An arginine on a target helix stands beside the proline-rich surface that forms this binding site. The target is a GCN5-related N-acetyltransferase from Nocardiopsaceae, possibly a single domain of it, and the binder is a three-helix miniprotein of 68 residues. All structures and binding outcomes here come from computation, and none is measured.

Target sequence: MTETSAEGVAADPRTSAVRMLRVRHDDPRVRGLLDGLLEEYTERYGAEGAADELARYPVTEFAAPHGRLVLAELDGEIVAGGAVRPYKKDRSAMADTAEFKRVWTSGRHRRLGLASRVMTALEEAARDLGYTRVLLFTGPAQPEAVAFYTRIGYRPVDPADIDELPHRTAIPFAHDLV

Starting binder sequence: MKLTPEEYLREIYKNLIYPARNGNEEAAEKIVDAIEEFIEAAEEEGGEGFNNEEVWEKLYEKVVKIVE

Computed backbone of the complex, before any changes:
Amino acid sequence: MTETSAEGVAADPRTSAVRMLRVRHDDPRVRGLLDGLLEEYTERYGAEGAADELARYPVTEFAAPHGRLVLAELDGEIVAGGAVRPYKKDRSAMADTAEFKRVWTSGRHRRLGLASRVMTALEEAARDLGYTRVLLFTGPAQPEAVAFYTRIGYRPVDPADIDELPHRTAIPFAHDLV
Amino acid sequence: MKLTPEEYLREIYKNLIYPARNGNEEAAEKIVDAIEEFIEAAEEEGGEGFNNEEVWEKLYEKVVKIVE
């Protein structure tokens, strides 16, 4: 019964119906996030390109003890999510930096604040894992991502100040967790 | 010179770096407002504006004026 709570204390179905989950990379519900990303990437890159993009960072990149995933669940469906990995595993100067990847929200579930809720959950997870900073990279053709990250207080960073960009056209944003 | 939508977005992003580095929240907010207006207009047209170089150029010019 997804339309209404019978007699819920949370009268706003958007708030009470979405459950935020923190999961390990091998949780079967992670498939819901990967399926959503595959659909989105297929629209953007075609089927082969989508598979290649997902293979670049397999879910084991987000494994404990230094990584984690978050999922948003609505009525048994995964409707959003994202992942945390260490930005640099062996670099002491950047050991405190988390990288967020695989941020996705369902286009069918708008006006639930899903992107903001995923980011809040990722930041909490990253903080609990001991990170003090976040880096993330968006693609060059996503003006909505640039606006969104700026609006929620992420700071654009000069690419020249970043050691390793995932590719030449990556658009970096940073955020302090502490 | 003609730029692609990707190149325009990169140039717009570069104009966020200085205000963000210097704590100029007013300039950063105006730039984001302009991007959001552009997105809303393009979505109302079924997404055609996202591939229209002239519309991107107008957005870029607005951003440059904000940071001048």

Binder helix 1 lies along target Pro140, Pro156 and the strand from Ile171 to Phe173, while helix 2 meets the target helix running from Pro143 to Arg151. Each trial alters the parent, meaning the best design so far, and substitutions always refer to the binder.

Trial 1 combines Y13F and R21N in helix 1. Tyr13 packs against target Pro156, Ile171, Pro172 and Phe173 and hydrogen-bonds to the backbone of Val157 and Pro172; Arg21 forms a salt bridge with target Asp161. Once these substitutions are introduced, the binder is predicted to become far weaker. No reliable pose emerges. Phenylalanine keeps the ring but lacks the hydroxyl, and asparagine lacks the charge, so either lost polar interaction could be responsible.

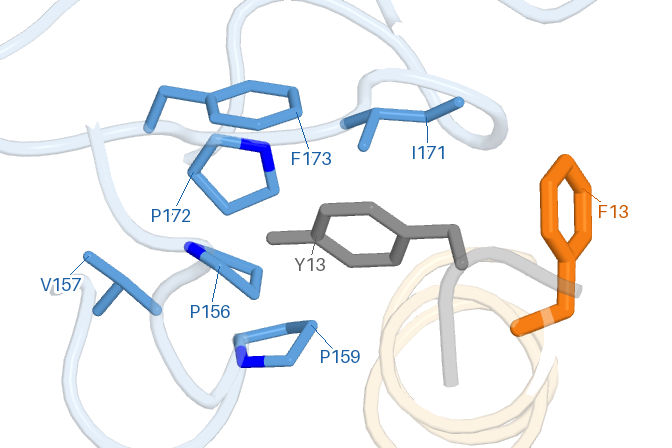
Y13F beside target Pro156, Val157, Pro172 and Phe173, with the old side chain gray, the new one orange and target residues blue. Only one of the repeated predictions is pictured each time, with dashes for its possible hydrogen bonds; the discussion ignores those that don't recur across predictions.

Trial 2 pairs R10Y with Y13L. Arg10 only grazes target Thr169, whereas Tyr13 sits against the strand. Following these changes, the modelled complex is much less stable, and the binder cannot be placed with confidence. Leucine offers neither a flat ring nor a hydroxyl, which may explain the loss, although Tyr10 could contribute.

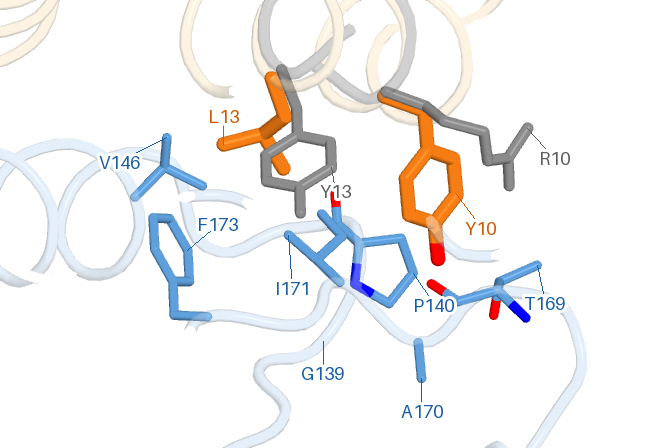
R10Y and Y13L near target Pro140, Thr169, Ile171 and Phe173, with the variant overlaid on the parent's pose.

Trial 3 makes E6D and E36L. Glu6, early in helix 1, rests on target Pro140 and Ala141, and Glu36 in helix 2 pairs with target Arg151. The double mutant should bind less avidly than the parent, according to the prediction. Asp6 keeps its packing and adds a hydrogen bond to the Ala141 backbone, and Tyr13 gains target Pro159. Leu36, however, contacts Ala147 instead of Arg151, and binder Val32 also loses that arginine. Giving up the salt bridge probably outweighs the gains.

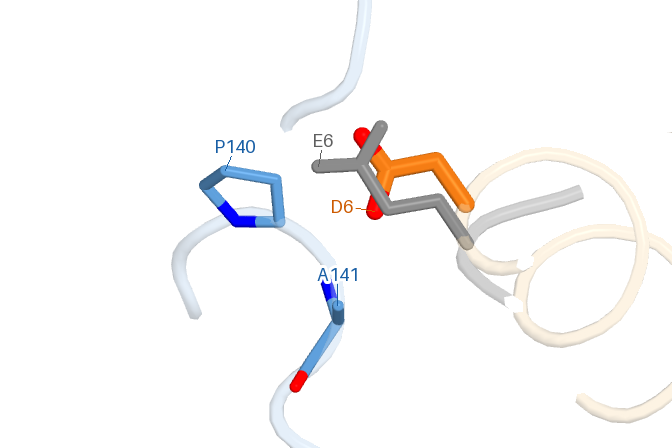
E6D beside target Pro140 and Ala141.

Trial 4 introduces E6Y, L9R and E36G. Glu6 and Glu36 touch the target as just described, and Leu9 fills a largely nonpolar patch spanning target Pro140 to Pro143, Val146 and Ile171. Against the target, these substitutions make for a far worse predicted binder, with no dependable pose. Arginine would bring a charge into that patch, while glycine removes a salt bridge and tends to loosen helices. Their effects cannot be separated from that of Tyr6.

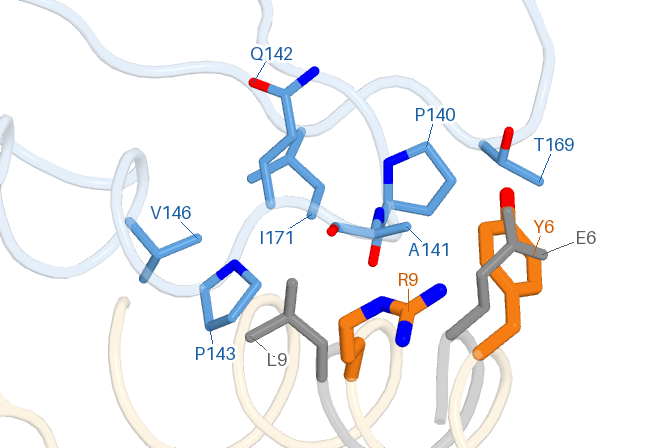
E6Y and L9R near target Pro140, Pro143, Val146 and Ile171, superposed on the parent's pose.

Trial 5 tests L9F and L16V, changing the leucine in that patch and another that leans on target Pro156. The expectation is that the pair greatly weakens binding. The model finds no convincing placement. A rigid phenyl ring may fit the patch poorly, and valine is both shorter than leucine and less suited to a helix.

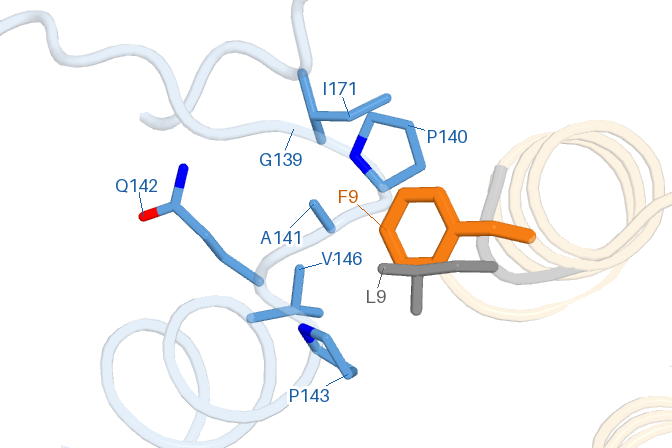
L9F among target Pro140, Pro143, Val146 and Ile171.

Trial 6 makes D33T and E36Q, at the helix 2 residues that form salt bridges with target Arg151. Predicted binding after these substitutions is sharply reduced, and the pose becomes uncertain. Both replacements can hydrogen-bond but neither is charged, which suggests that polarity alone is not enough opposite this arginine.

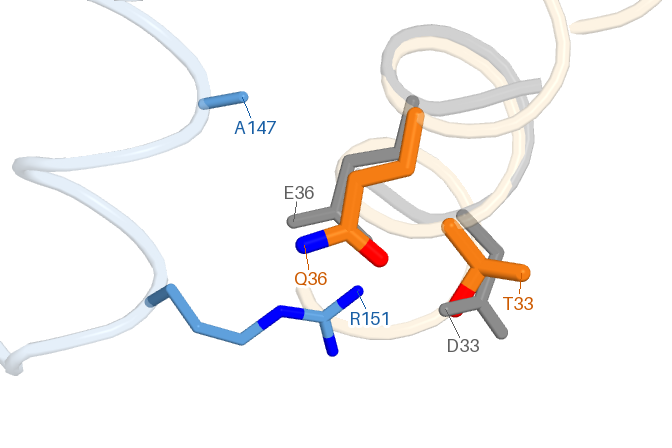
D33T and E36Q near target Ala147 and Arg151, overlaid on the parent's pose.

Trial 7 combines R10L and I39V. Arg10 has only its marginal contact with target Thr169, and Ile39 in helix 2 packs on target Pro143 and Glu144. Once the pair is introduced, the binder is predicted to become tighter. Leu10 packs against target Pro140 and Ile171, Val39 keeps the contacts of isoleucine, and Leu9 loses Ala141. The added nonpolar packing at position 10 is the likelier cause, though neither substitution is tested alone.

This variant becomes the parent. In its model, Tyr18 lies on target Pro156, Val157 and Asp158, Arg21 reaches target Thr150, and Glu43 pairs with target Arg110.

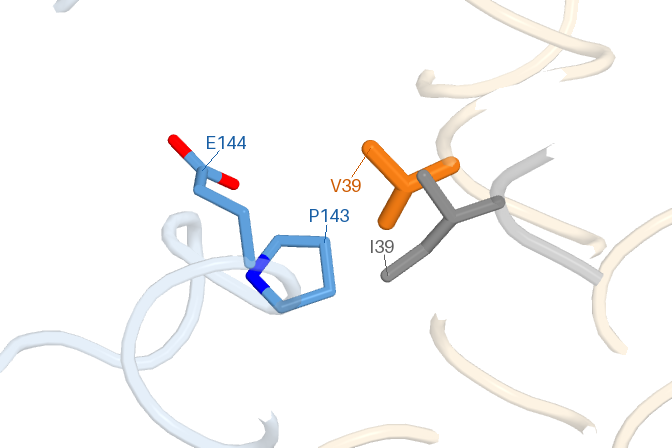
I39V beside target Pro143 and Glu144.

Trial 8 introduces Y13Q, I17F and F38W. Tyr13 retains its packing and backbone hydrogen bonds, Ile17 brushes target Val146, Thr150 and Pro156, and Phe38 in helix 2 skims target Pro143. Following these substitutions, the computed complex is far less stable. The binder shifts: Gln13 hydrogen-bonds to target Thr150 but leaves Val157, Ile171 and Pro172. Phe17 packs on Thr150 and Trp38 on Pro143, while Leu9 loses Pro143 and Val32 loses Ala147 and Thr150. Removing the tyrosine plausibly frees the binder to slide, and the larger rings may help displace it.

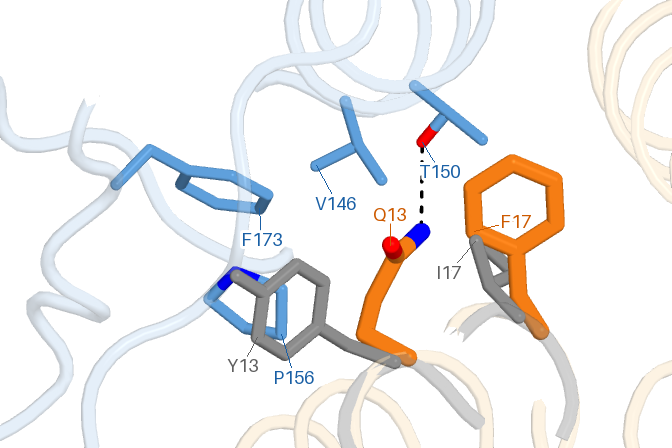
Y13Q and I17F near target Val146, Thr150, Pro156 and Phe173, with the parent overlaid on the variant's pose.

Trial 9 pairs L9M with Y18E. Leu9 contacts target Pro140, Pro143, Val146 and Ile171, and Tyr18 covers the loop from Pro156 to Asp158. This mutant is predicted to bind much less avidly than the parent. No trustworthy pose is obtained. Methionine is a mild replacement for leucine, whereas glutamate removes a ring from the proline and puts negative charge near target Asp158, so Y18E is the more likely cause.

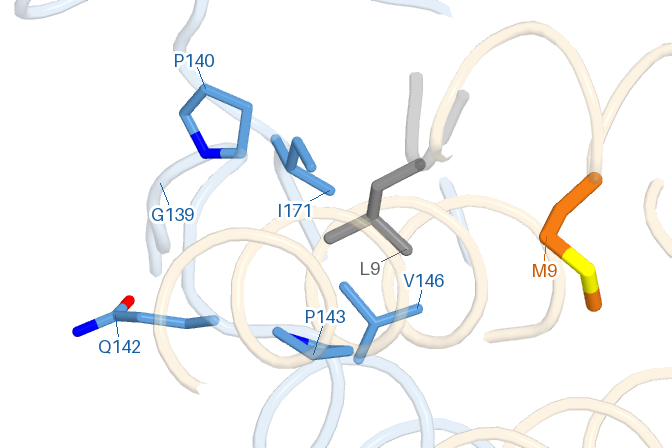
L9M among target Pro140, Pro143, Val146 and Ile171, superposed on the parent's pose.

Trial 10 makes L9M, I35R and E43D. Leu9 occupies its nonpolar patch; in helix 2, Ile35 packs on target Pro143 and Ala147, and Glu43 pairs with target Arg110. Against the target, the combination makes for a much worse binder in the model, without a settled pose. Arginine probably suits the nonpolar face of the target helix poorly, and the shorter aspartate may fall short of Arg110.

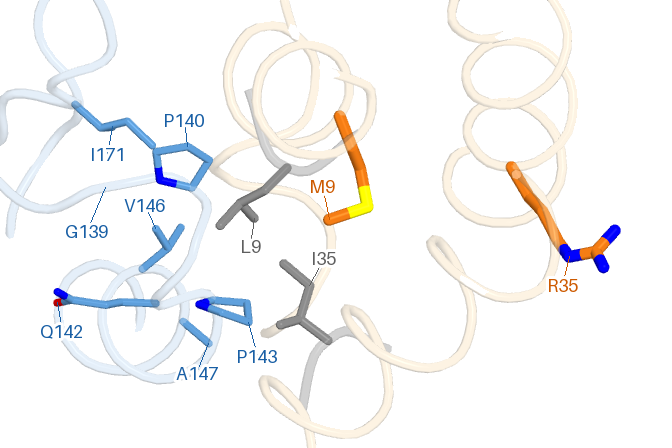
L9M and I35R near target Pro140, Pro143, Val146 and Ala147.

Trial 11 combines L9M, Y18K and V39T, altering the same leucine, the tyrosine on the Pro156 loop and the valine against target Pro143 and Glu144. These changes are expected to weaken binding greatly. The binder's position is unresolved. Lysine might complement target Asp158 but cannot reproduce the ring's packing, and threonine adds a hydroxyl beside a proline.

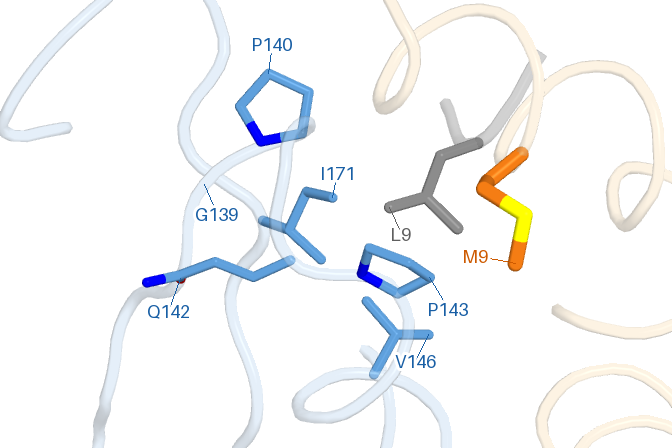
L9M near target Pro140, Pro143, Val146 and Ile171, overlaid on the parent's pose.

Trial 12 tests L9V and R21Y. Leu9 spans its patch, while Arg21 packs on target Thr150 and Pro156 and hydrogen-bonds to the Thr150 backbone. Modelled binding after these substitutions is reduced. Val9 reaches only Pro140. Tyr21 leaves Thr150, packing on target Arg155 and Pro156 and hydrogen-bonding to the backbone of Pro156 and Asp158. Valine appears too short for the patch, and the new tyrosine contacts do not seem to compensate.

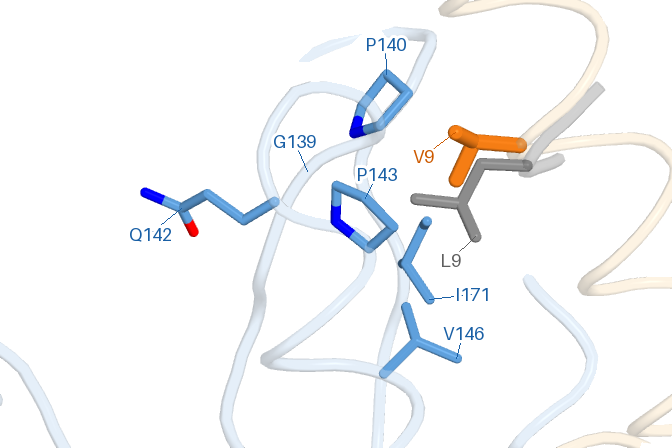
L9V with target Pro140, Pro143, Val146 and Ile171.

Trial 13 pairs Y18K with E29W. Tyr18 rests on the Pro156 loop, and Glu29 in helix 2 makes only glancing contact with target Arg151. Once both are replaced, the predicted binder becomes far weaker and has no well-defined pose. The bulky tryptophan may interfere, but every variant lacking Tyr18 fares this way, which points to the missing ring.

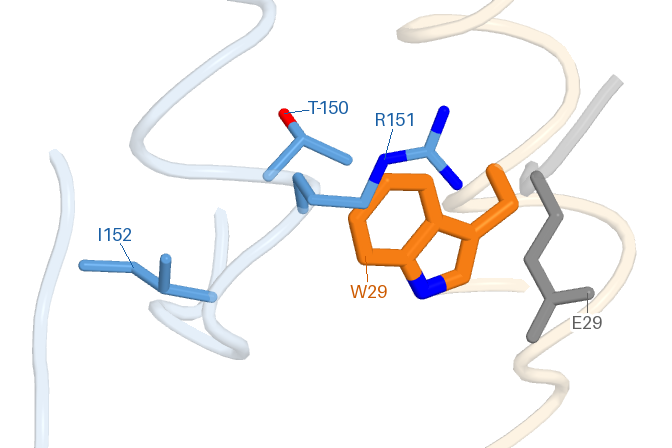
E29W near target Thr150, Arg151 and Ile152, superposed on the parent's pose.

Trial 14 makes Y13V and I17L, changing the tyrosine against the target strand and the isoleucine that lightly touches target Val146, Thr150 and Pro156. Following these substitutions, the complex is computed to be much less stable, with no credible placement. I17L is conservative, so suspicion falls on valine, which has neither the reach nor the hydroxyl of tyrosine.

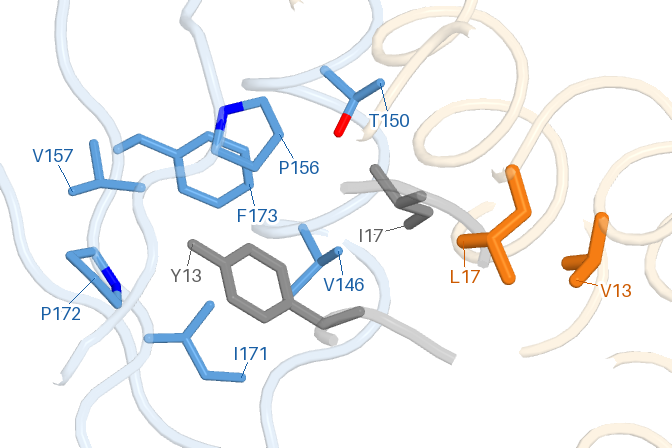
Y13V and I17L near target Thr150, Pro156, Pro172 and Phe173, overlaid on the parent's pose.

Trial 15 introduces E6N, L9M and E57K. Glu6 touches target Pro140, Leu9 fills the adjoining patch, and Glu57 in helix 3 has no persistent target contact. The triple mutant should, by prediction, bind more avidly than the parent. Asn6 keeps Pro140, Met9 packs on Pro140, Pro143 and Val146 but not Ile171, and Lys57 stays clear of the target. These contacts do not explain the gain. Methionine is evidently tolerated, so the earlier losses with L9M probably involve its companion substitutions. This variant becomes the parent.

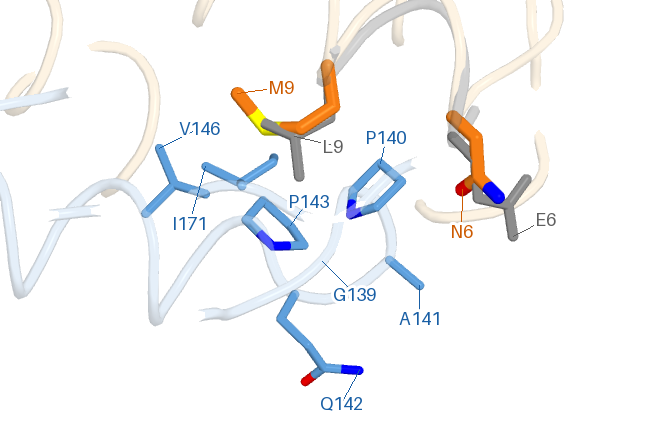
E6N and L9M beside target Pro140, Ala141, Pro143 and Val146.

Trial 16 makes E25Q, E29L and E36D in helix 2. Glu25 has no lasting target contact, Glu29 grazes target Arg151, and Glu36 forms a salt bridge with it. Against the target, the set makes for an essentially unchanged predicted binder, and the parent is retained. Asp36 preserves the bridge, while Gln25 and Leu29 make no stable contact. In helix 1, Leu16, Ile17 and Ala20 gain packing as Tyr18 and Arg21 lose some. Charge seems to matter more than length at position 36.

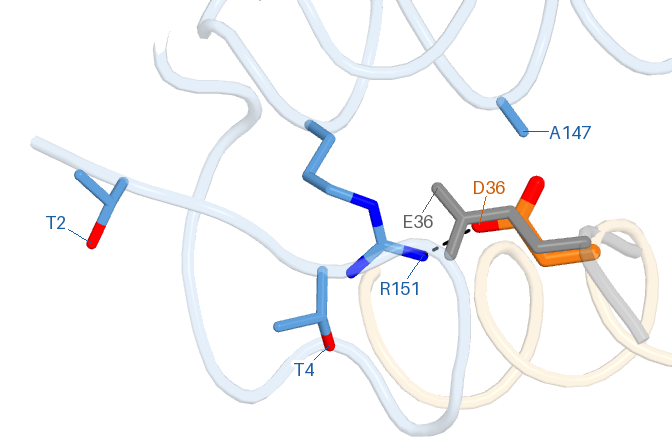
E36D near target Ala147 and Arg151.

Trial 17 pairs E29D with N52D. Glu29 lies at the fringe of target Arg151, and Asn52, in a binder loop, has no consistent target contact. The expectation is that these substitutions leave binding about the same, so the parent stays. Asp29 remains marginal and Asp52 stays off the interface, as fits two peripheral positions.

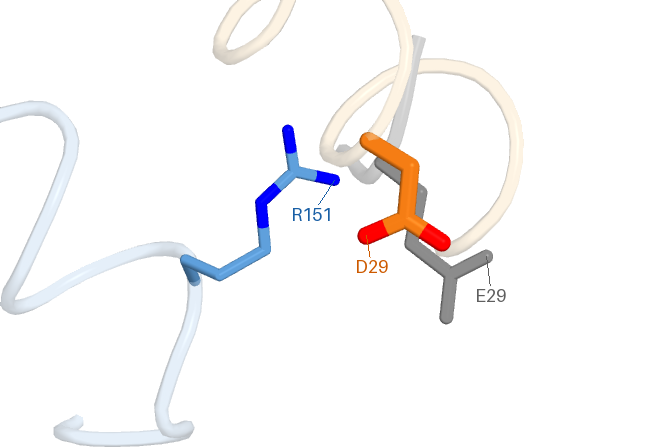
E29D beside target Arg151.

The best design overall is that of trial 15, which carries E6N, L9M, R10L, I39V and E57K. It is predicted to bind far better than the starting design, with a confidently modelled interface.

Final binder sequence: MKLTPNEYMLEIYKNLIYPARNGNEEAAEKIVDAIEEFVEAAEEEGGEGFNNEEVWKKLYEKVVKIVE

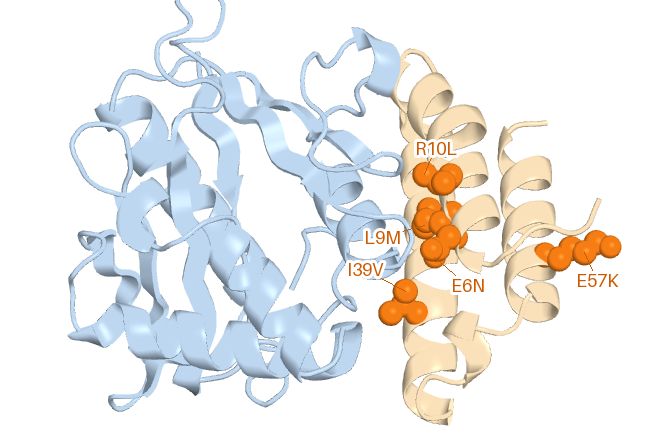
The whole final complex, with the target pale blue, the binder pale orange and side chains that differ from the start shown as orange spheres.

Because substitutions are always made in groups, the preferences of individual positions remain inferences. In helix 1, the predictions favor tyrosine at position 13, where it packs between target Pro156 and the Ile171 to Phe173 strand and hydrogen-bonds to the backbone, and another tyrosine at 18 over the Pro156 loop. They also favor leucine or methionine at 9 and leucine at 10, covering the patch around target Pro140, Val146 and Ile171. Arg21 is retained beside target Thr150.

In helix 2, the favored arrangement sets nonpolar Val32, Ile35 and Val39 along the target helix, with Phe50 and Trp56 from elsewhere in the binder also covering target Pro143. Acidic side chains at 33 and 36 meet target Arg151, with either aspartate or glutamate serving at 36, and Glu43 meets target Arg110. Positions 25 and 52 appear permissive, as does 29 for leucine or aspartate. The predictions argue against replacing either tyrosine, neutralizing the partners of Arg151, placing charge at 9 or 35, or giving position 9 a short or aromatic side chain.